# Edits to a nanobody against an insect importin N-terminal domain

The target was an importin N-terminal domain-containing protein from Neoptera, and the sequence used may be a single domain of it. The site was a mostly helical surface that included a short loop and mixed hydrophobic, polar and charged side chains. All structures and outcomes described here were computed, and none was measured in a laboratory.

Target sequence: MEQIIANLLVADSDVIQKATNDLQEAFKHPETIPQLCEITVSSKEAQIRQYSAVLLRKRLGKLRNWQMVPPEQQAM

Starting nanobody (VHH): EVQLVESGGGLVQPGGSLRLSCTTSTSLSSFLLMGWYRQAPGKQRELVASINKNGNAKYADSMKGRFTISRDNARNTVFLEMNNLTTEDTAVYYCNAAALGDGLKLKDYWGQGTQVTVSS

Here is the predicted structure of the unmutated complex.
């Protein structure tokens, strides 16, 4: 997971495209959530920690957005 | 909608300089990669330069150190400084931004292009 995130942050569109494909495959697996949590708190590279947090929100936000949250709470 | 607006193109003599600007409707932090491409008449669009979130840049070999890409996060703007221009640099220059969209698909956004003409 950390190498995928590192490749998303390279200044090369071909490398980023490949990393995007690897990320899509990784997100099919539930272990991606604890992996992203660990990277967010423990990676030595600040930008990897920051983007890991973005990916964690994307992974979790899908479930939250269609969950039965009342509309007034969604506006919070 | 993400919008990219280029400016700074025009007519310049050989050996001259221009600075292109690309202003985005969203924060530059929304993009994994931004860049400049160009297309001359009858040719394919080609990469000129790209810059990532960290400010690391990549240049096409044909630019030969004459071009510099930079970013200003506060202004949501990416620049292309072009020096020692030749007639071979005549093209429409396009701003590009790439973001991770829905379904984790890489999405490209393009500006309308700005004409650069190098002529004596």
């Amino acid at each position: 997971m950390e190498q995928i995130i590192a490749n998303l942050l390279v200044a090369d569109s071909d490398v980023i495209q490949k990393a995007t494909n690897d990320l899509q495959e990784a997100f099919k697996h539930p272990e991606t959530i604890p992996q992203l949590c660990e990277i967010t708190v423990s990676s030595k590279e600040a930008q990897i920690r920051q983007y890991s947090a973005v990916l964690l929100r994307k992974r979790l936000g899908k479930l939250r957005n269609w969950q039965m949250v009342p509309p007034e709470q969604q506006a919070m | 909608e993400v919008q990219l607006v280029e400016s700074g193109g025009g007519l310049v003599q050989p050996g001259g300089s221009l600075r292109l600007s690309c202003t985005t409707s969203t924060s530059l932090s929304s993009f994994l990669l931004m860049g400049w491409y160009r297309q001359a008449p009858g040719k394919q669009r080609e990469l000129v330069a790209s810059i990532n979130k960290n400010g690391n840049a990549k240049y096409a070999d044909s630019m030969k150190g004459r071009f510099t890409i930079s970013r200003d996060n506060a202004r949501n703007t990416v620049f292309l400084e072009m020096n020692n221009l030749t007639t071979e640099d005549t093209a429409v220059y396009y701003c590009n931004a790439a973001a991770l969209g829905d379904g984790l698909k890489l999405k490209d956004y393009w500006g309308q292009g700005t004409q650069v003409t190098v002529s004596s």

Both chains are numbered sequentially, so binder positions do not follow an antibody numbering scheme. Each mutant was made from, and compared with, the best design so far.

## L32Q

The first edit replaced binder L32, which lay in CDR1 against target I16 and Y51. It was predicted to weaken binding. The glutamine kept both contacts and added hydrogen bonds to target Y51 and the L8 backbone. These probably did not repay the cost of taking a polar amide out of water and into a hydrophobic patch.

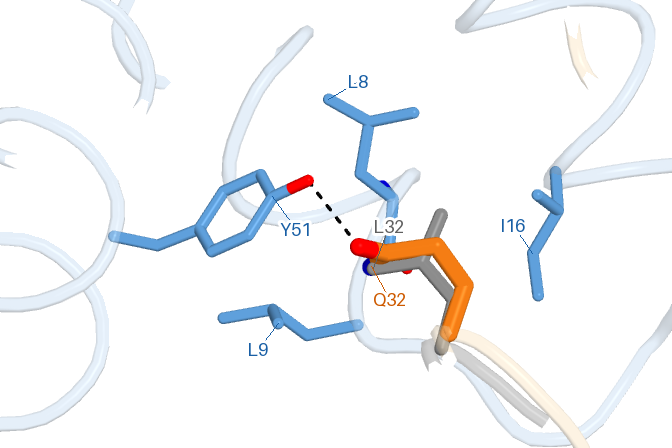
L32Q near target L8, I16 and Y51, with the old side chain gray, the new one orange and target residues blue. Each close-up shows one of several predicted models, with close polar atoms joined by dashes; some don't hold up in repeat predictions, and the text doesn't count them.

## N54K

In CDR2, binder N54 touched target Q47 and formed a hydrogen bond with it. Substituting lysine was predicted to be harmless but brought no gain, so it was not kept. The contact with Q47 survived without the hydrogen bond, suggesting that the bond contributed little.

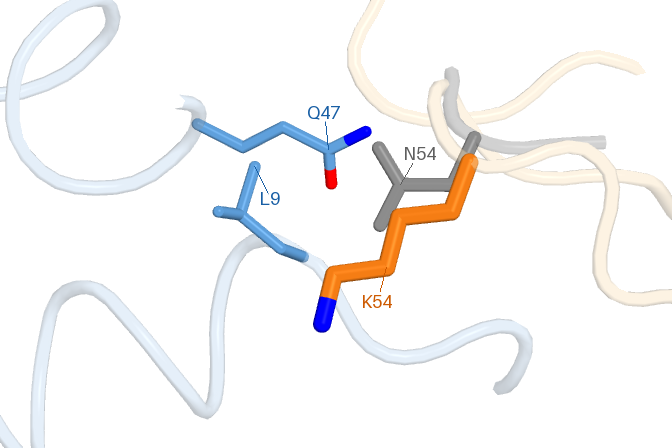
N54K beside target L9 and Q47.

## L32W, N52V and K53D

Binder L32 touched target I16 and Y51, N52 bonded to the target L9 backbone and touched A11, and K53 grazed L9. Together, the edits were computed to be neutral and were not kept.

The tryptophan lay against target L8, Y51 and L55, while the aspartate made only faint contacts. The valine touched L9 and A11 but could not form the hydrogen bond. New hydrophobic contacts may have offset that loss.

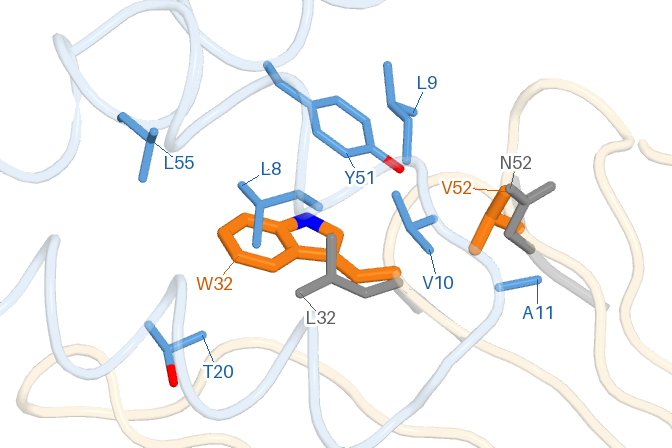
L32W and N52V among target L8, L9, A11, Y51 and L55.

## N52D, N54S and L106R

This mutant altered binder N52 and N54, which hydrogen-bonded to target L9 and Q47, and CDR3 residue L106, which rested on target I16 and Q17. Binding was predicted to weaken greatly, and no reliable complex emerged. Aspartate lacks asparagine's side-chain hydrogen-bond donor, and arginine would bring charge to hydrophobic I16. Either could have contributed.

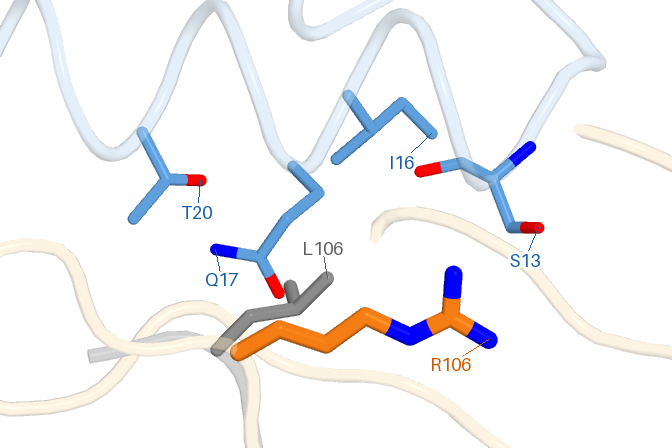
L106R, laid onto the earlier design's pose, near target I16, Q17 and T20.

## L32I, S50R and N52D

Binder L32 contacted target I16 and Y51, S50 skimmed target A11, and N52 bonded to the target L9 backbone. The combination was computed to be highly unfavorable, leaving the binder's placement uncertain. N52D was shared with the previous mutant, which cast suspicion on it, but it was never tested alone. A bulky arginine might also have crowded A11.

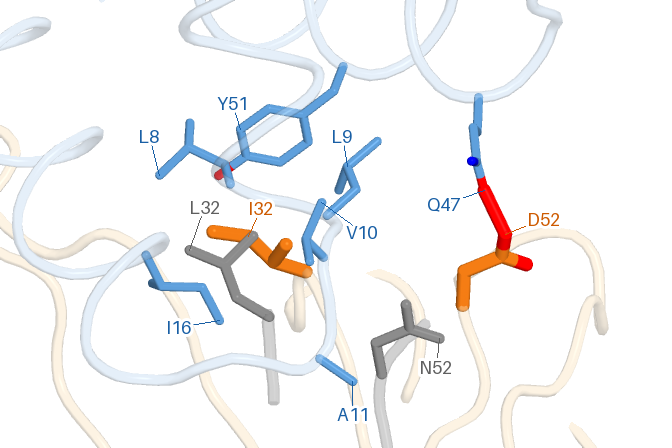
L32I and N52D near target L9, A11, I16 and Y51.

## L104F

Binder L104, in CDR3, sat against target L23, Q24 and F27, with its backbone hydrogen-bonded to Q24. Phenylalanine was predicted to strengthen binding, and this mutant became the best design so far.

The residue kept the backbone bond and the contacts with L23 and F27, and it also reached target L55, K58 and R59. Binder L106 gained contact with target T20. The larger ring probably filled the space between helices better, since the long stems of lysine and arginine also offer nonpolar surface.

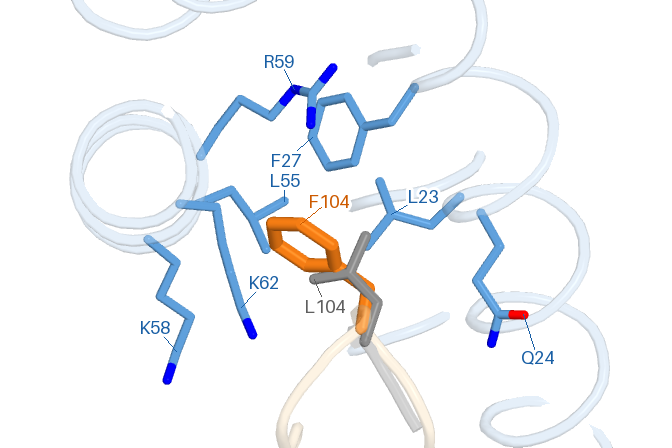
L104F among target L23, Q24, F27, L55, K58 and R59.

## N52S, G103D and D108N

Binder N52 bonded to the target L9 backbone, G103 lay at the fringe of target Q24 and K62, and D108 had no lasting contact. This set was predicted to improve binding, and all three edits were carried forward.

The serine preserved the hydrogen bond and touched target V10 as well as A11. D103 and N108 made no new contacts, but the unedited binder D102 formed a salt bridge with target K58. A closer fit to the target loop or a shift in CDR3 could explain the gain, and no single edit could be credited.

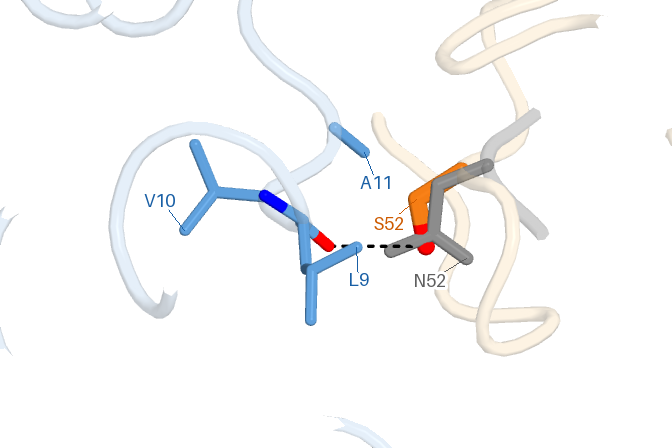
N52S against target L9, V10 and A11.

## L32E

By this stage, binder L32 touched target L8, I16 and Y51. Glutamate was predicted to impair binding. It hydrogen-bonded to Y51 but lost L8 and I16, and binder L100 lost contact with Y51. As with glutamine, a hydrogen bond appeared to be a poor trade for a hydrophobic side chain here.

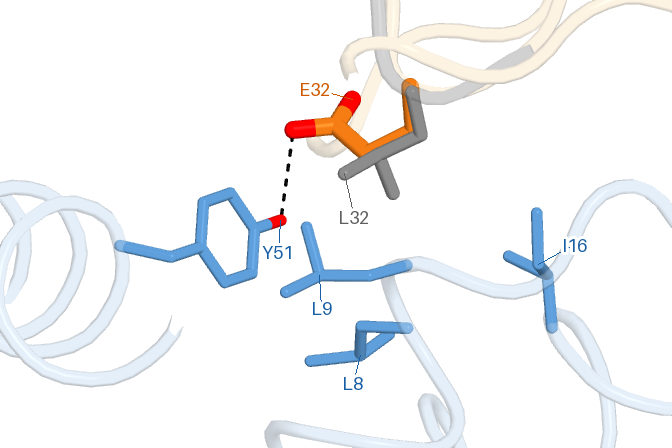
L32E near target L8, I16 and Y51.

## L33S, S52A and A57V

Binder L33 covered target A11, S13 and I16, S52 bonded to the target L9 backbone, and A57 brushed target A11. The three edits were predicted to be harmful.

The serine at 33 only grazed I16, and neighboring L32 lost that residue too. Alanine at 52 still touched V10 and A11 but lacked the hydrogen bond, while V57 remained peripheral. Reduced cover of I16 and the missing bond were both plausible causes.

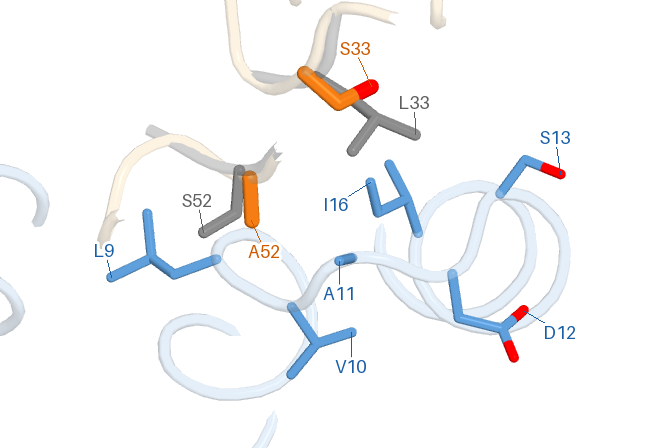
S52A and L33S along target L9, A11, S13 and I16.

## G101N

Binder G101 made only glancing contact with target K58. Asparagine left predicted binding about the same and was not kept. Binder D103 gained a salt bridge to target K62, while L100 lost its backbone bond to target K58 and L106 lost target T20. These changes may have canceled out.

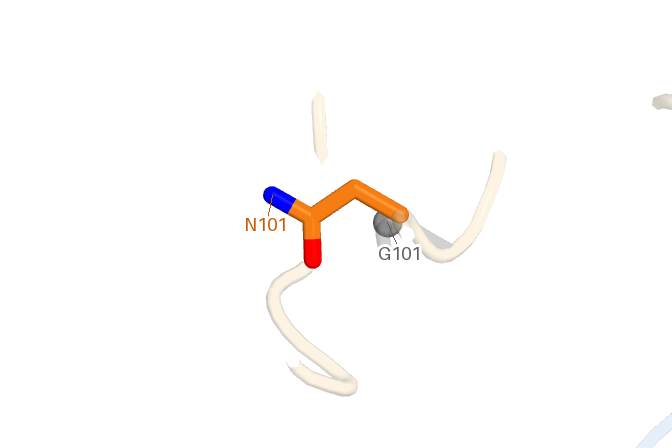
G101N, with no target residue close enough to be drawn.

## A57T, G101N and K105E

Binder A57, G101 and K105 lay at the margins of target A11, K58 and Q24, respectively. The edits were computed to be neutral and were dropped. All three new side chains stayed peripheral, which probably explained why even a charge reversal was tolerated. The salt bridge from binder D103 to target K62 reappeared, again without a net benefit.

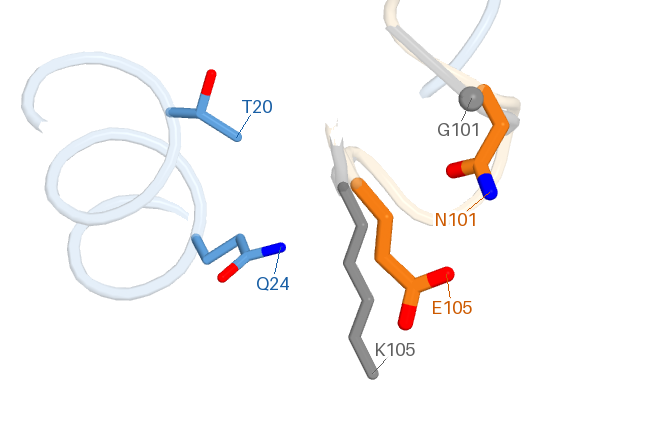
K105E and G101N, shown with target T20 and Q24.

## N54V, N56A and A98I

Binder N54 now touched target Q47 without a hydrogen bond, N56 skimmed target A11, and A98 had no persistent contact. This mutant was computed to be favorable and became the best design so far.

The valine reached target L9 as well as Q47, A56 stayed marginal, and I98 grazed target S13. Meanwhile, binder L100 lost target T20 and Y51, and F104 lost target L23. Hydrophobic contact with L9 may have helped, but the contacts explained the gain only in part, and the edits were not separated.

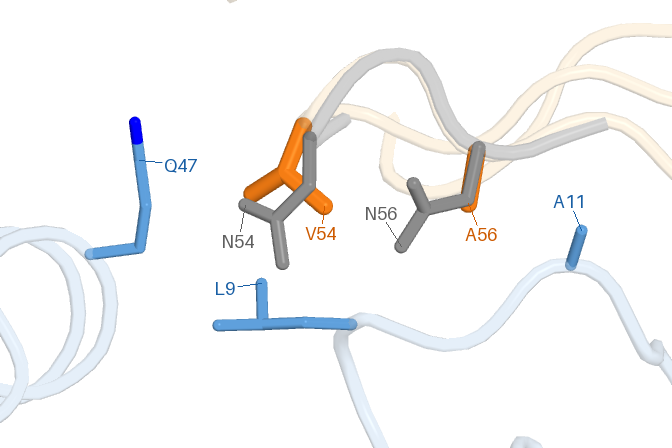
N54V and N56A near target L9, A11 and Q47.

## A57T, A99R and K107D

Binder A57 brushed target A11, whereas A99 and K107 made no sustained contact. No real change in binding was predicted, and the edits were not kept. The threonine remained marginal, and neither new charge engaged the target, presumably because both lay outside the interface.

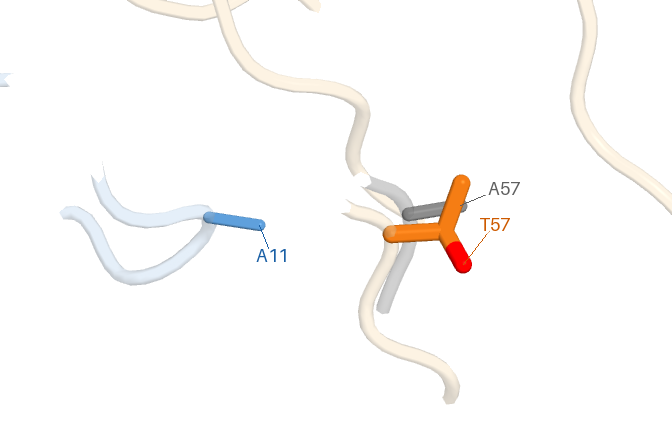
A57T beside target A11.

## A57M

This edit lengthened binder A57, at the edge of target A11. Methionine was predicted to be harmless but no better, and alanine stayed. The longer side chain still only grazed A11, suggesting that it found no pocket to fill.

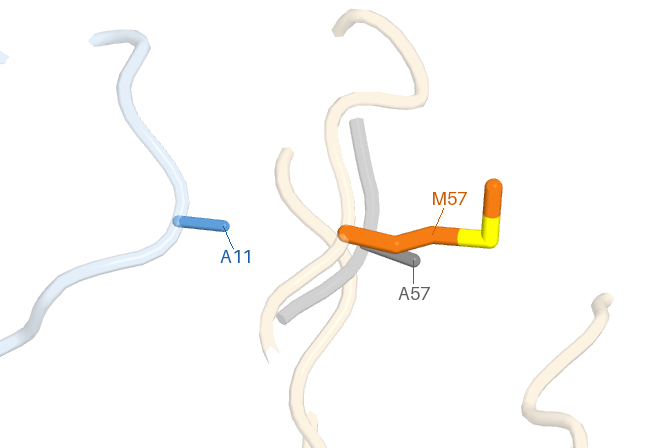
A57M beside target A11.

## F31L, A57T and K107D

Binder F31 and K107 had no regular contact with the target, and A57 just reached target A11. Predicted binding held roughly level, so the edits were set aside. None of the replacements gained a contact. Binder L32 lost target I16, apparently at little cost.

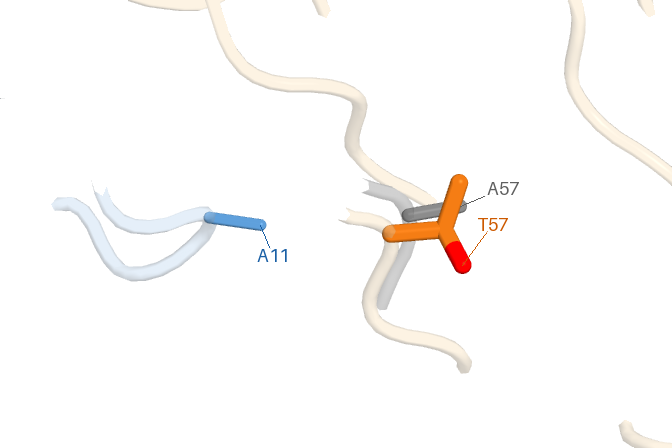
A57T with target A11.

## V54F, K58R and L100P

Binder V54 touched target L9 and Q47, and binder K58 touched target A11 and formed a salt bridge with D12. The backbone of binder L100 bonded to the target's own K58. Together, the edits were predicted to weaken binding.

The phenylalanine added target Q50, and the arginine preserved the lysine's contacts. With proline at 100, however, the backbone bond was gone. Binder D102 lost its salt bridge, S52 lost target V10, and the backbone bond to target Q24 passed from F104 to D103. Proline restricts the backbone and may have reshaped CDR3, although its effect was not isolated.

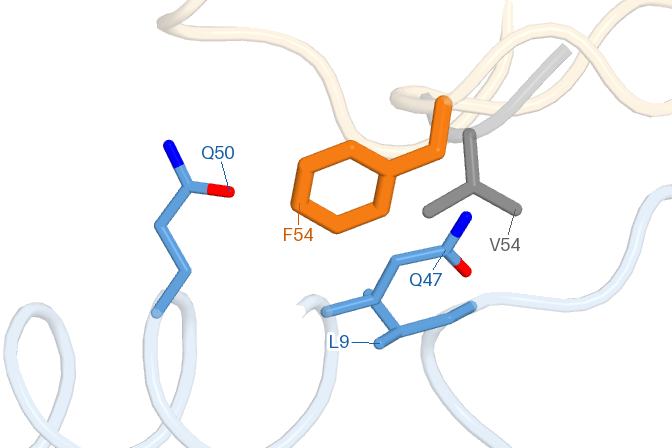
V54F near target L9, Q47 and Q50.

## L33E, S52M and F104D

Binder L33 covered target A11, S13 and I16, and S52 bonded to the target L9 backbone. F104 lay against target F27, K58, R59 and K62. Replacing all three was predicted to impair binding severely, and no dependable binding arrangement was found. The likely cause was the combined loss of two hydrophobic anchors and a hydrogen bond, which the positive charges near position 104 apparently could not offset by attracting aspartate.

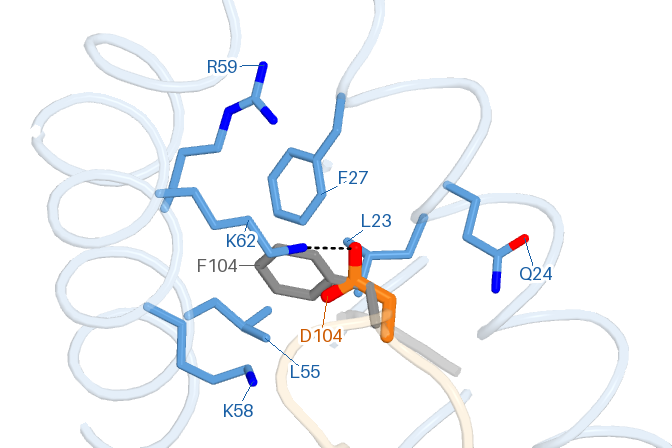
F104D among target F27, K58, R59 and K62.

## S50L, A57L and F104S

Binder S50 now hydrogen-bonded to the target A11 backbone, A57 grazed A11, and F104 contacted target F27, K58, R59 and K62. The mutant was computed to be strongly unfavorable.

L50 touched A11 without the hydrogen bond, and L57 stayed marginal. The serine at 104 kept the backbone bond to target Q24 but lost all the ring's contacts. That loss was probably important, though the edit at 50 may have shared the blame.

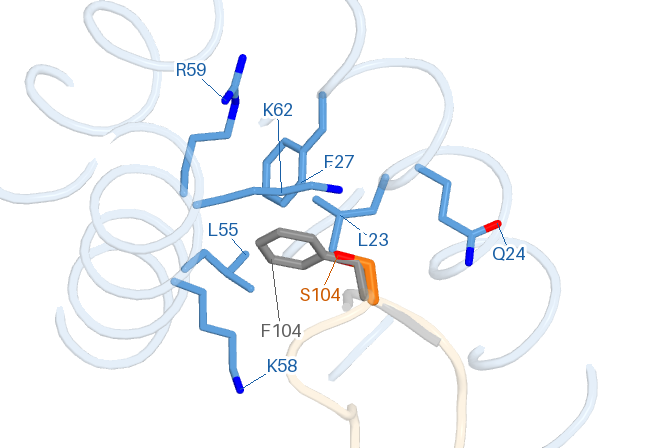
F104S near target Q24, F27, K58, R59 and K62.

## The final design

The best design overall carried N52S, N54V, N56A, A98I, G103D, L104F and D108N. It was predicted to bind far better than the starting nanobody, and its interface was modelled with confidence.

Final sequence: EVQLVESGGGLVQPGGSLRLSCTTSTSLSSFLLMGWYRQAPGKQRELVASISKVGAAKYADSMKGRFTISRDNARNTVFLEMNNLTTEDTAVYYCNAIALGDDFKLKNYWGQGTQVTVSS

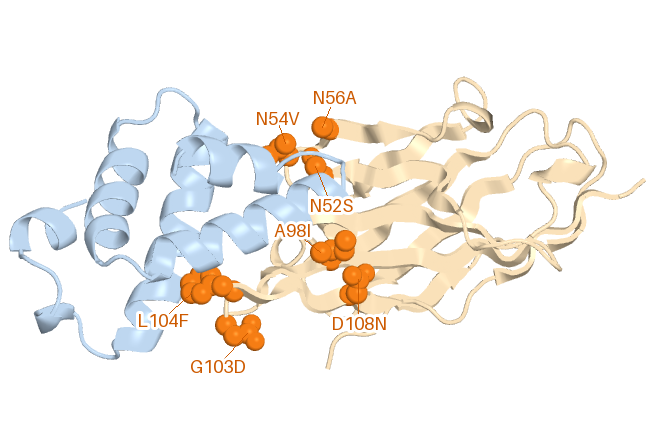
The whole final complex, with the target pale blue, the binder pale orange and side chains that differ from the start as orange spheres.

## What the target wants from a binder

The predictions favored a large aromatic side chain at binder 104, set against target F27, K58, R59 and K62. Phenylalanine there was the only edit predicted to help on its own. They also favored hydrophobic residues at 32, 33 and 106 around target I16, with 32 reaching Y51.

Along the target's L9 to D12 stretch, the preferred arrangement had small hydrogen-bonding serines at binder 50 and 52, valine at 54, and a positive charge at 58 facing D12. Binder K53 lay against target L9 and Y51, while target K58 was held by binder D102 and the L100 backbone. Changes at 57, 99, 101, 105 and 107 could be tolerated but offered no predicted gain.

The clearest thing to avoid was glutamine or glutamate at 32, even with added hydrogen bonds. Evidence from combined edits also argued against small polar or acidic residues at 33 and 104, aspartate or methionine at 52, bulky residues at 50, proline at 100 and arginine at 106.